Q: The target is the small subunit of molybdopterin converting factor: MPARTLPGMGTVTFVDETTTGGRTAGPRLPVTEERLTLRELIRRRVEHETAHASHEEAFARAVEAFGRNGFLVLVGDRQVEELDETVTVDPETEVVFLRLVPLVGG

The starting design is a nanobody: EVQLVESGGGVVQPGGSLRLSCAASGFPFSNYVMYWYRQAAGIERELIATIEPDGSTTYVDSVKGRFTISRDNSENTMYLQMNSLRAEDTGLYYCARSILFGVLVYYWGQGTLVTVSS

Folding the sequences together gives this model.
Amino acid sequence: MPARTLPGMGTVTFVDETTTGGRTAGPRLPVTEERLTLRELIRRRVEHETAHASHEEAFARAVEAFGRNGFLVLVGDRQVEELDETVTVDPETEVVFLRLVPLVGG
Amino acid sequence: EVQLVESGGGVVQPGGSLRLSCAASGFPFSNYVMYWYRQAAGIERELIATIEPDGSTTYVDSVKGRFTISRDNSENTMYLQMNSLRAEDTGLYYCARSILFGVLVYYWGQGTLVTVSS
Repeated sequence: MPARTLPGMGTVTFVDETTTGGRTAGPRLPVTEERLTLRELIRRRVEHETAHASHEEAFARAVEAFGRNGFLVLVGDRQVEELDETVTVDPETEVVFLRLVPLVGG
Repeated sequence: EVQLVESGGGVVQPGGSLRLSCAASGFPFSNYVMYWYRQAAGIERELIATIEPDGSTTYVDSVKGRFTISRDNSENTMYLQMNSLRAEDTGLYYCARSILFGVLVYYWGQGTLVTVSS
């Protein structure tokens, strides 16, 4: 089997944005699958960012925040709206976490 | 390892001022949303101020006009200038850092005690 047909030859690059235009590089994670659910992508990012605490509790909080539209996830130019939707991962694809920040007068 | 260390707490009379500092290490400080929380005895921690990587700030109503959050990215330090202090400002003050770029508050310092009493 040619090596480039095997899953897991790439990485997932996160990019973090706000609705006010802030943009920050997020983590880069190795991913062995060609396709993952959004739920799994969120889980792995939470595990990466949490060192000692139960990642299960932080993950549950992240899922709850997603369900309340506390942040959106875009892959390519498309919003992924469902946790169980499968996302195709390719090495050039950025996963954008867009945090919704209210516009405050002033 | 992410570390947050608060300092600057103390005893002050009503109407007085204090400046709190939060020394951060173990992460690229300038990229993160940072927070000040406080906790009075017997109640839950209360968010009081937020500062974004770009310097944008928000405050709860009870501290607007009296408290100013700021950051010095070259020193990896966040500050809280507290003026016109009142008895109800008494409590432990925590700095905090998010994960998921501000979606969840996850890392906390140990807290610094502020006591406002006459």

How does it sit on the target?

A: All structures and outcomes here are computed predictions, with no binding measurements behind them. Numbering runs sequentially along each chain, not by an antibody scheme.

Most contacts come from the binder's CDR3 loop. Its I99, L100, L104 and Y106 lie against the target's largely helical stretch from R45 to A62. Binder F101 covers target D16, E17, T18 and T24, while binder V103 meets target F71 and R99. From CDR2, E52 forms a salt bridge with target R99. Each design is compared with the parent sequence, meaning the best so far, and every substitution is in the binder.

Q: Can the design with L to F at position 100 out-bind the parent sequence?

A: No, it is predicted to fall far short. L100 nestles against target R45, V46 and A62 and makes a backbone hydrogen bond to E49. With phenylalanine, no reliable pose emerges, perhaps because the rigid ring fits poorly there.

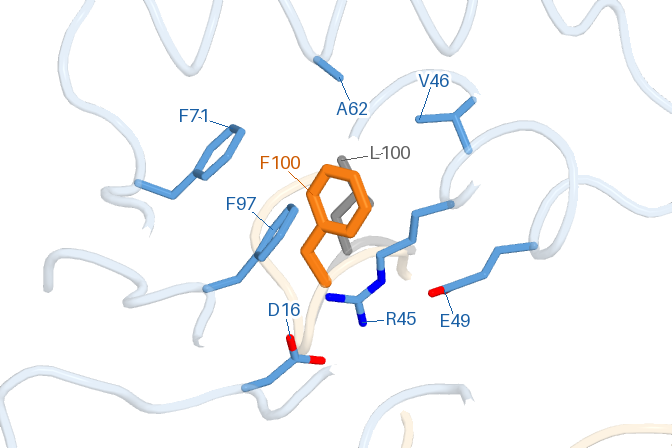
L to F at position 100 near target R45, V46 and A62, with the old side chain gray, the new one orange and target residues blue. Dashes in these pictures mark polar contacts in a single prediction; the text goes by what most predictions agree on, which may be fewer bonds.

Q: Is F to G at position 101, with V to I at 103 and Y to I at 106, an improvement or a regression?

A: An improvement in predicted binding, and this becomes the parent sequence. G101 gives up the ring's packing but keeps the backbone hydrogen bond to target R99. I103 adds target F97 to F71 and R99, a plausible fit for a longer hydrophobic side chain, while I106 only grazes the target. The pose shifts, and binder R97 replaces binder Y107 in bonding to the target's E49 backbone. No single substitution can take the credit.

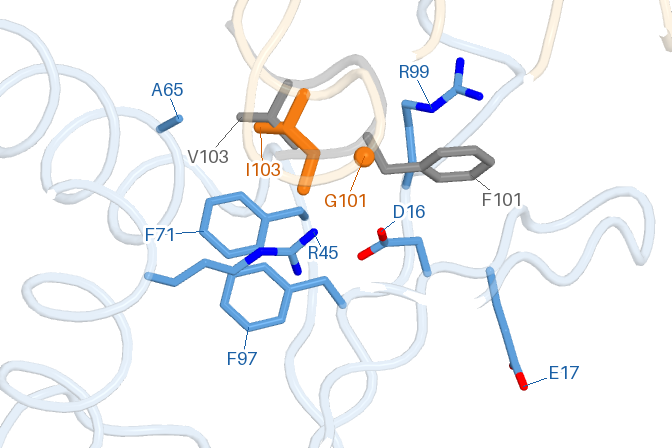
F to G at position 101 and V to I at 103, near target D16, F71, F97 and R99.

Q: How would Y to K at position 32, G to F at 101 and I to V at 103 change the interaction?

A: They would be expected to weaken it greatly. In CDR1, Y32 packs against and hydrogen-bonds to target E49, which lysine hardly reaches despite its opposite charge. F101 regains its earlier contacts, but V103 loses target F97.

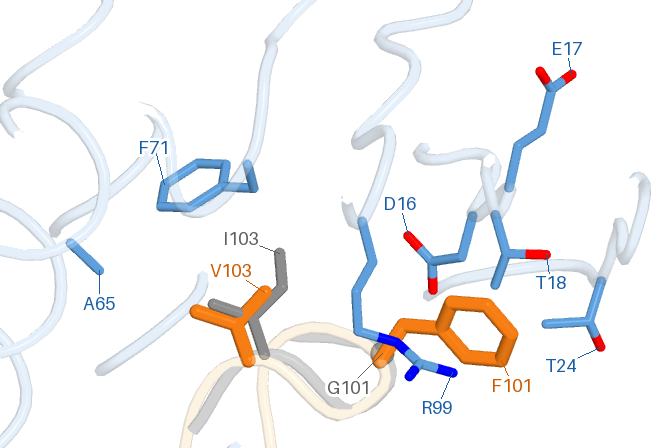
G to F at position 101 and I to V at 103, near target D16, T18, F71 and R99.

Q: What do Y to K at position 32, L to W at 104 and I to E at 106 do to recognition?

A: Predicted recognition suffers badly, and the binder cannot be placed with confidence. Y32's bond to target E49 is removed, and tryptophan may be too bulky where L104 rests on target R61 and A62.

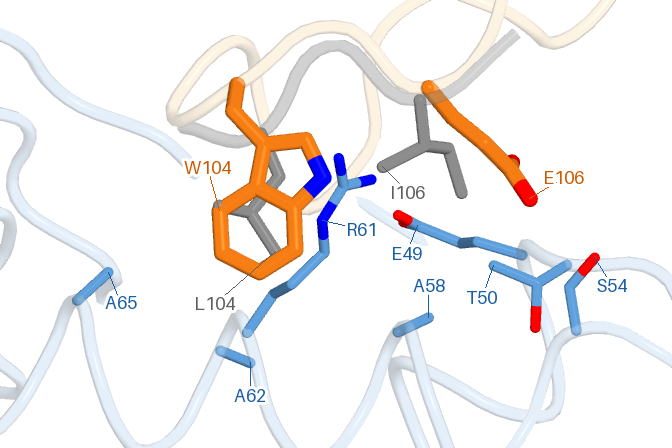
L to W at position 104 and I to E at 106, near target A58, R61 and A62.

Q: Does V to W at position 105 make the association less stable?

A: Yes, the modelled association becomes much less stable. The backbone hydrogen bond to target R61 survives, but binder I99 loses contact with target V46. The large ring may disturb how CDR3 sits.

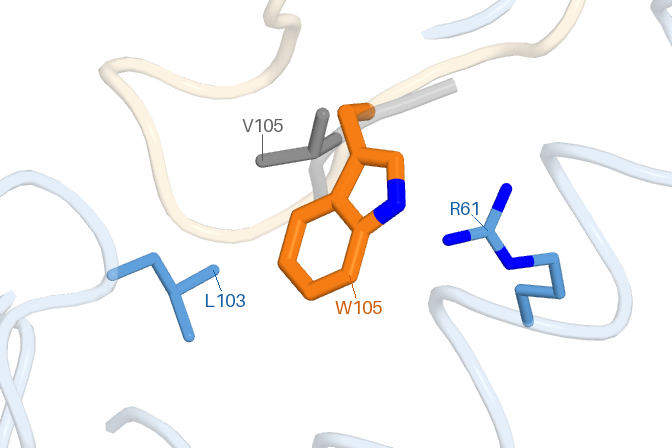
V to W at position 105, with target residues R61 and L103.

Q: Would Y to H at position 32, I to M at 99 and G to D at 102 compromise the binder's hold?

A: Yes, severely, according to the prediction, which yields no dependable pose. In the parent sequence, Y32 and I99 both touch target E49, and G102 brushes target R99. Either altered packing or lost glycine flexibility could be responsible.

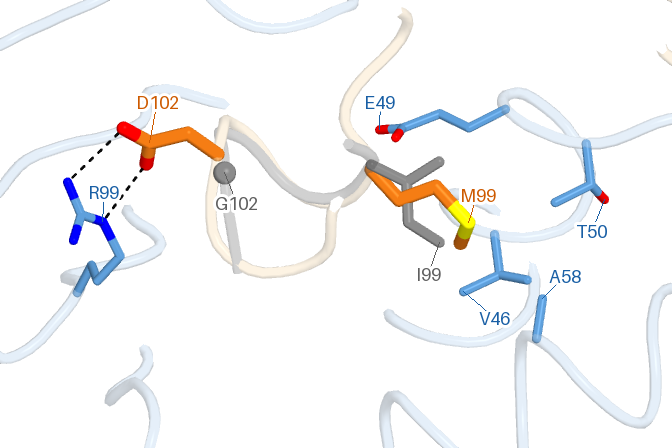
I to M at position 99 and G to D at 102, near target V46, E49 and R99.

Q: Can Y to S at position 32, I to V at 99 and I to F at 103 out-bind the parent sequence?

A: No, computed binding falls far short, and the placement is uncertain. Two side chains that meet target E49 shrink, while a ring may crowd I103's place beside target F71, F97 and R99.

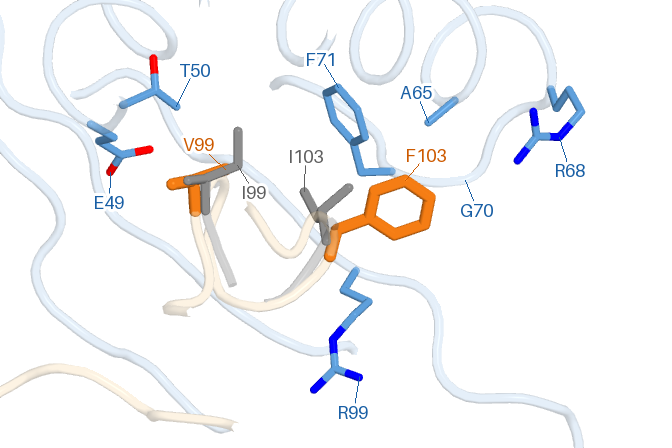
I to F at position 103 and I to V at 99, near target E49, F71 and R99.

Q: Is V to D at position 105 an improvement or a regression?

A: A large predicted regression. Aspartate keeps the backbone hydrogen bond to target R61 and adds a salt bridge to it, but the pose shifts and binder I99 leaves target V46. A new charge pair need not pay for disturbing the surrounding fit.

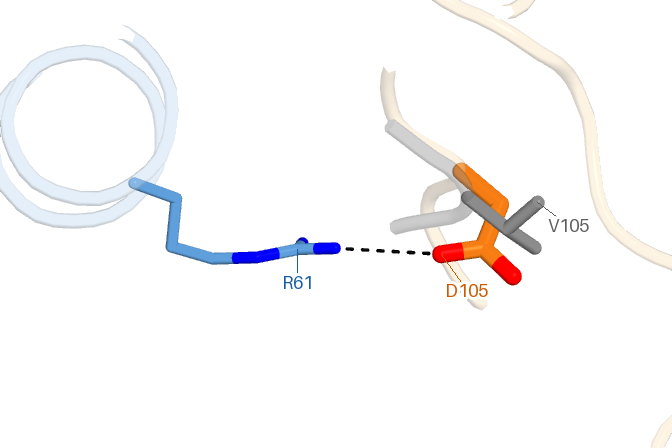
V to D at position 105, beside target R61.

Q: How would P to T at position 28, Y to S at 32, G to F at 101 and V to I at 105 change the interaction?

A: They would weaken it sharply in the prediction, leaving no trustworthy pose. P28 has no steady contact to lose, and G101 and V105 bond through the backbone. Losing Y32's contact with target E49 is a possible cause, though not an isolated one.

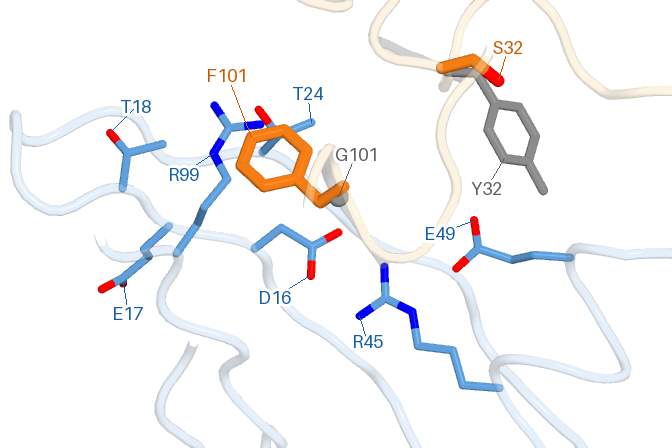
G to F at position 101 and Y to S at 32, near target D16, E49 and R99.

Q: How is recognition affected by Y to G at position 32, L to Y at 100, G to D at 102 and V to T at 105?

A: Modelled recognition suffers greatly, with no clear binding arrangement. The design removes the ring beside target E49 and puts one where L100 meets target R45, V46 and F97. That echoes phenylalanine at 100, although any of these substitutions could contribute.

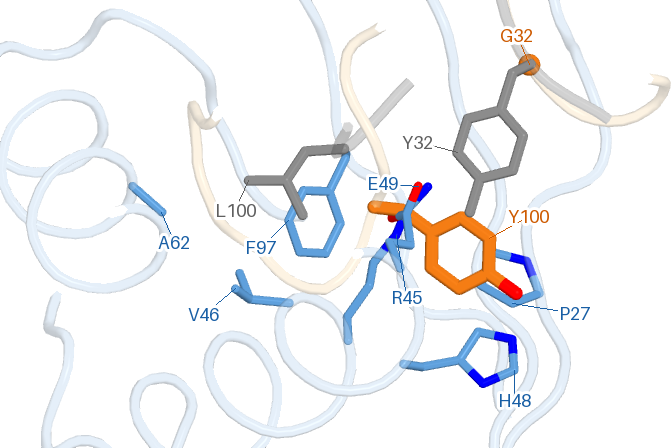
L to Y at position 100 and Y to G at 32, overlaid on the parent's pose near target R45, V46, E49 and F97.

Q: Do Y to K at position 32, L to I at 100 and I to V at 103 make the association less stable?

A: Yes, it is predicted to be far less stable. The pose shifts, and I100 bonds through the backbone to target D16, where L100 bonds to target E49. Binder positions 32 and 97 also let go of E49, and V103 retains only target R99.

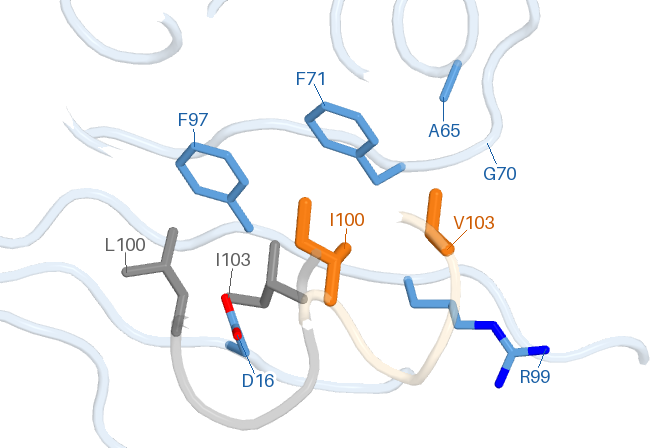
L to I at position 100 and I to V at 103, with the old binder overlaid on the new pose near target D16, F71, F97 and R99.

Q: Would I to L at position 103, V to I at 105 and I to H at 106 compromise the hold?

A: Yes, the expected hold is much weaker. H106 gains packing and a hydrogen bond to target R61, and I105 keeps its backbone bond. However, binder L103 loses target F97 and R99, and binder I99 loses target V46. Side-chain branching at 103 may matter as much as size.

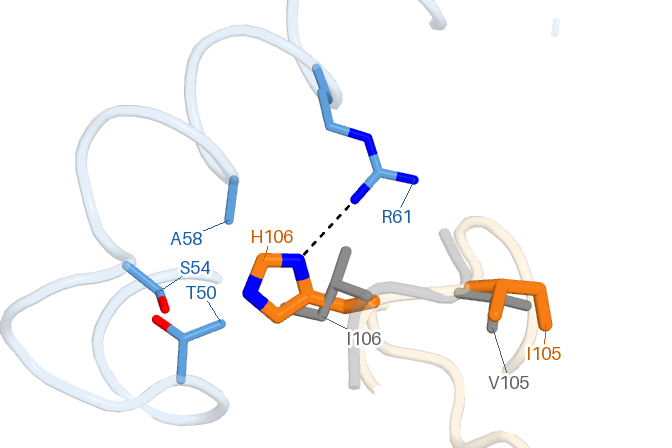
I to H at position 106 and V to I at 105, near target T50, S54, A58 and R61.

Q: Can I to V at position 99, L to G at 104 and I to L at 106 out-bind the parent sequence?

A: No, the design is predicted to fall far short and finds no convincing pose. Glycine removes the side chain lying on target R61 and A62, and valine shortens the one on target V46 and E49, plausibly costing hydrophobic packing.

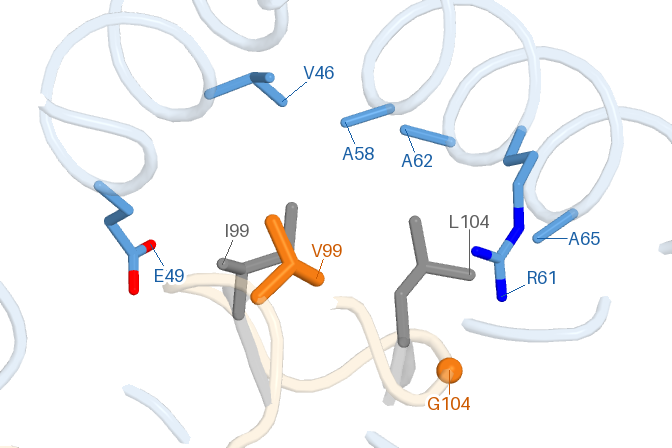
I to V at position 99 and L to G at 104, overlaid on the parent's pose near target V46, E49, R61 and A62.

Q: Is V to I at position 105, on its own, an improvement or a regression?

A: An improvement in computed binding, so it joins the parent sequence. Both residues make the same backbone hydrogen bond to target R61, and the contacts do not explain the gain. Its earlier appearances show that a losing combination can hide a useful substitution.

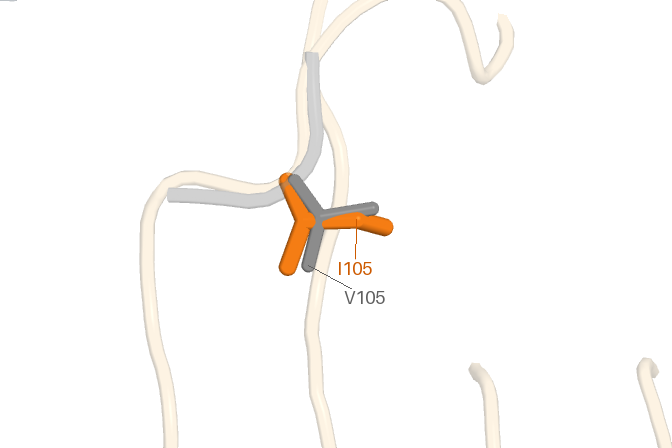
V to I at position 105, with no target residue near enough to draw.

Q: What happens to recognition with P to N at position 53, S to F at 98, G to P at 101 and I to V at 105?

A: Predicted recognition suffers heavily, and the pose is unresolved. P53 in CDR2 has no steady contact, while S98 and G101 only skim the target. A bulky ring or rigid proline may distort CDR3, and valine undoes the gain at 105.

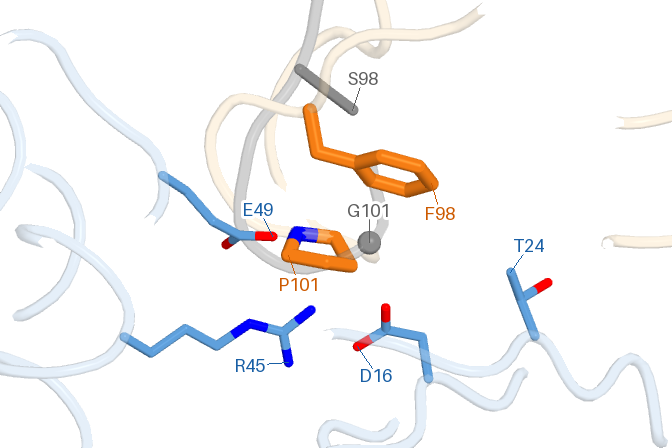
G to P at position 101 and S to F at 98, near target D16, R45 and E49.

Q: How would P to T at position 28, V to A at 33, T to I at 58 and I to F at 106 change the interaction?

A: They would be expected to strengthen it, and all four enter the parent sequence. I106 rests only on target A58, whereas F106 spreads across target T50, S54, E57, A58 and R61. The other three positions, in CDR1 and CDR2, make no steady contact before or after, so the ring is the likeliest contributor, though it is not isolated here.

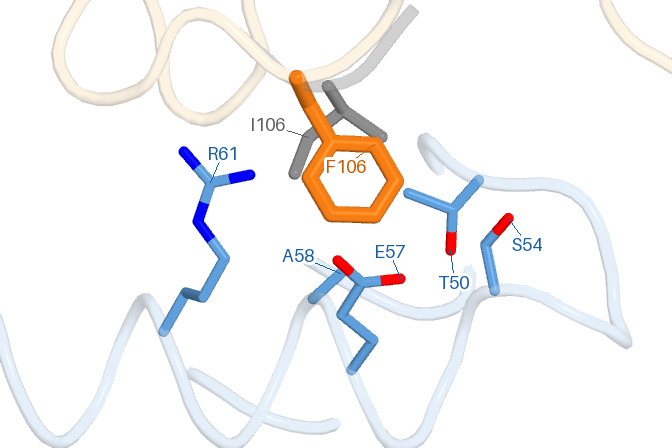
I to F at position 106, near target T50, S54, E57, A58 and R61.

Q: Does F to N at position 106 make the association less stable?

A: Yes, computed stability drops steeply. Asparagine trades the ring's broad packing for a hydrogen bond to target R61. This single substitution suggests that covering the helical surface is worth more than that polar bond.

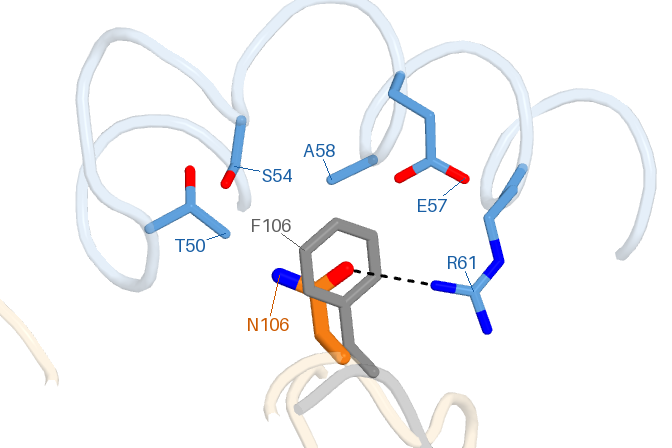
F to N at position 106, near target T50, S54, E57, A58 and R61.

Q: Would Y to N at position 32, R to K at 97, G to D at 102 and Y to S at 107 compromise the hold?

A: Yes, the modelled hold loosens greatly. K97 keeps the bond to the target's E49 backbone, and position 102 still only brushes target R99. But N32 loses target E49, and S107 loses tyrosine's packing on target T50 and hydrogen bonds to A51 and S54. New contacts from binder V2 and L100 apparently do not compensate.

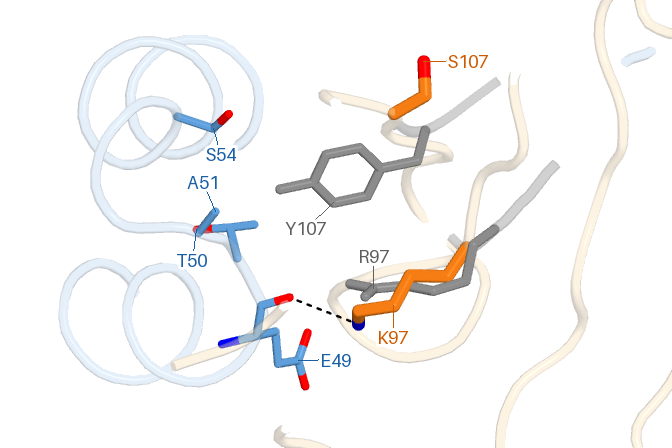
Y to S at position 107 and R to K at 97, near target E49, T50, A51 and S54.

Q: Which design is best overall?

A: The one carrying T28, A33, I58, G101, I103, I105 and F106, which has a confidently modelled interface and is predicted to bind far better than the start: EVQLVESGGGVVQPGGSLRLSCAASGFTFSNYAMYWYRQAAGIERELIATIEPDGSTIYVDSVKGRFTISRDNSENTMYLQMNSLRAEDTGLYYCARSILGGILIFYWGQGTLVTVSS

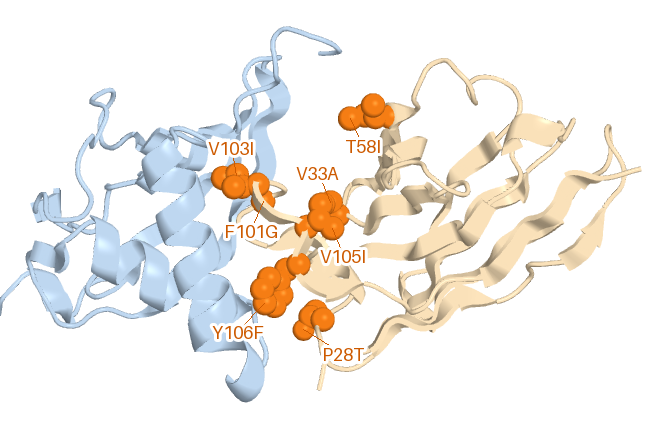
The whole final complex, with the target pale blue, the binder pale orange and side chains that differ from the start as orange spheres.

Q: What does this target want from a binder?

A: The predictions favor a hydrophobic CDR3 of closely matched shape: leucine at 100 against target R45, A62 and F97, isoleucine at 103 against target F71, F97 and R99, leucine at 104 against target R61 and A62, isoleucine at 105, and phenylalanine at 106 across the helical surface. Binder Y32, R97, I99 and L100 surround target E49, while binder Y107 reaches target T50, A51 and S54.

Single substitutions argue against phenylalanine at 100, tryptophan or aspartate at 105, and asparagine at 106. Less directly, combinations argue for keeping Y32, I99, I103, L104, Y107 and the glycines at 101 and 102. The predictions disfavor gaining a hydrogen bond or salt bridge at the expense of packing.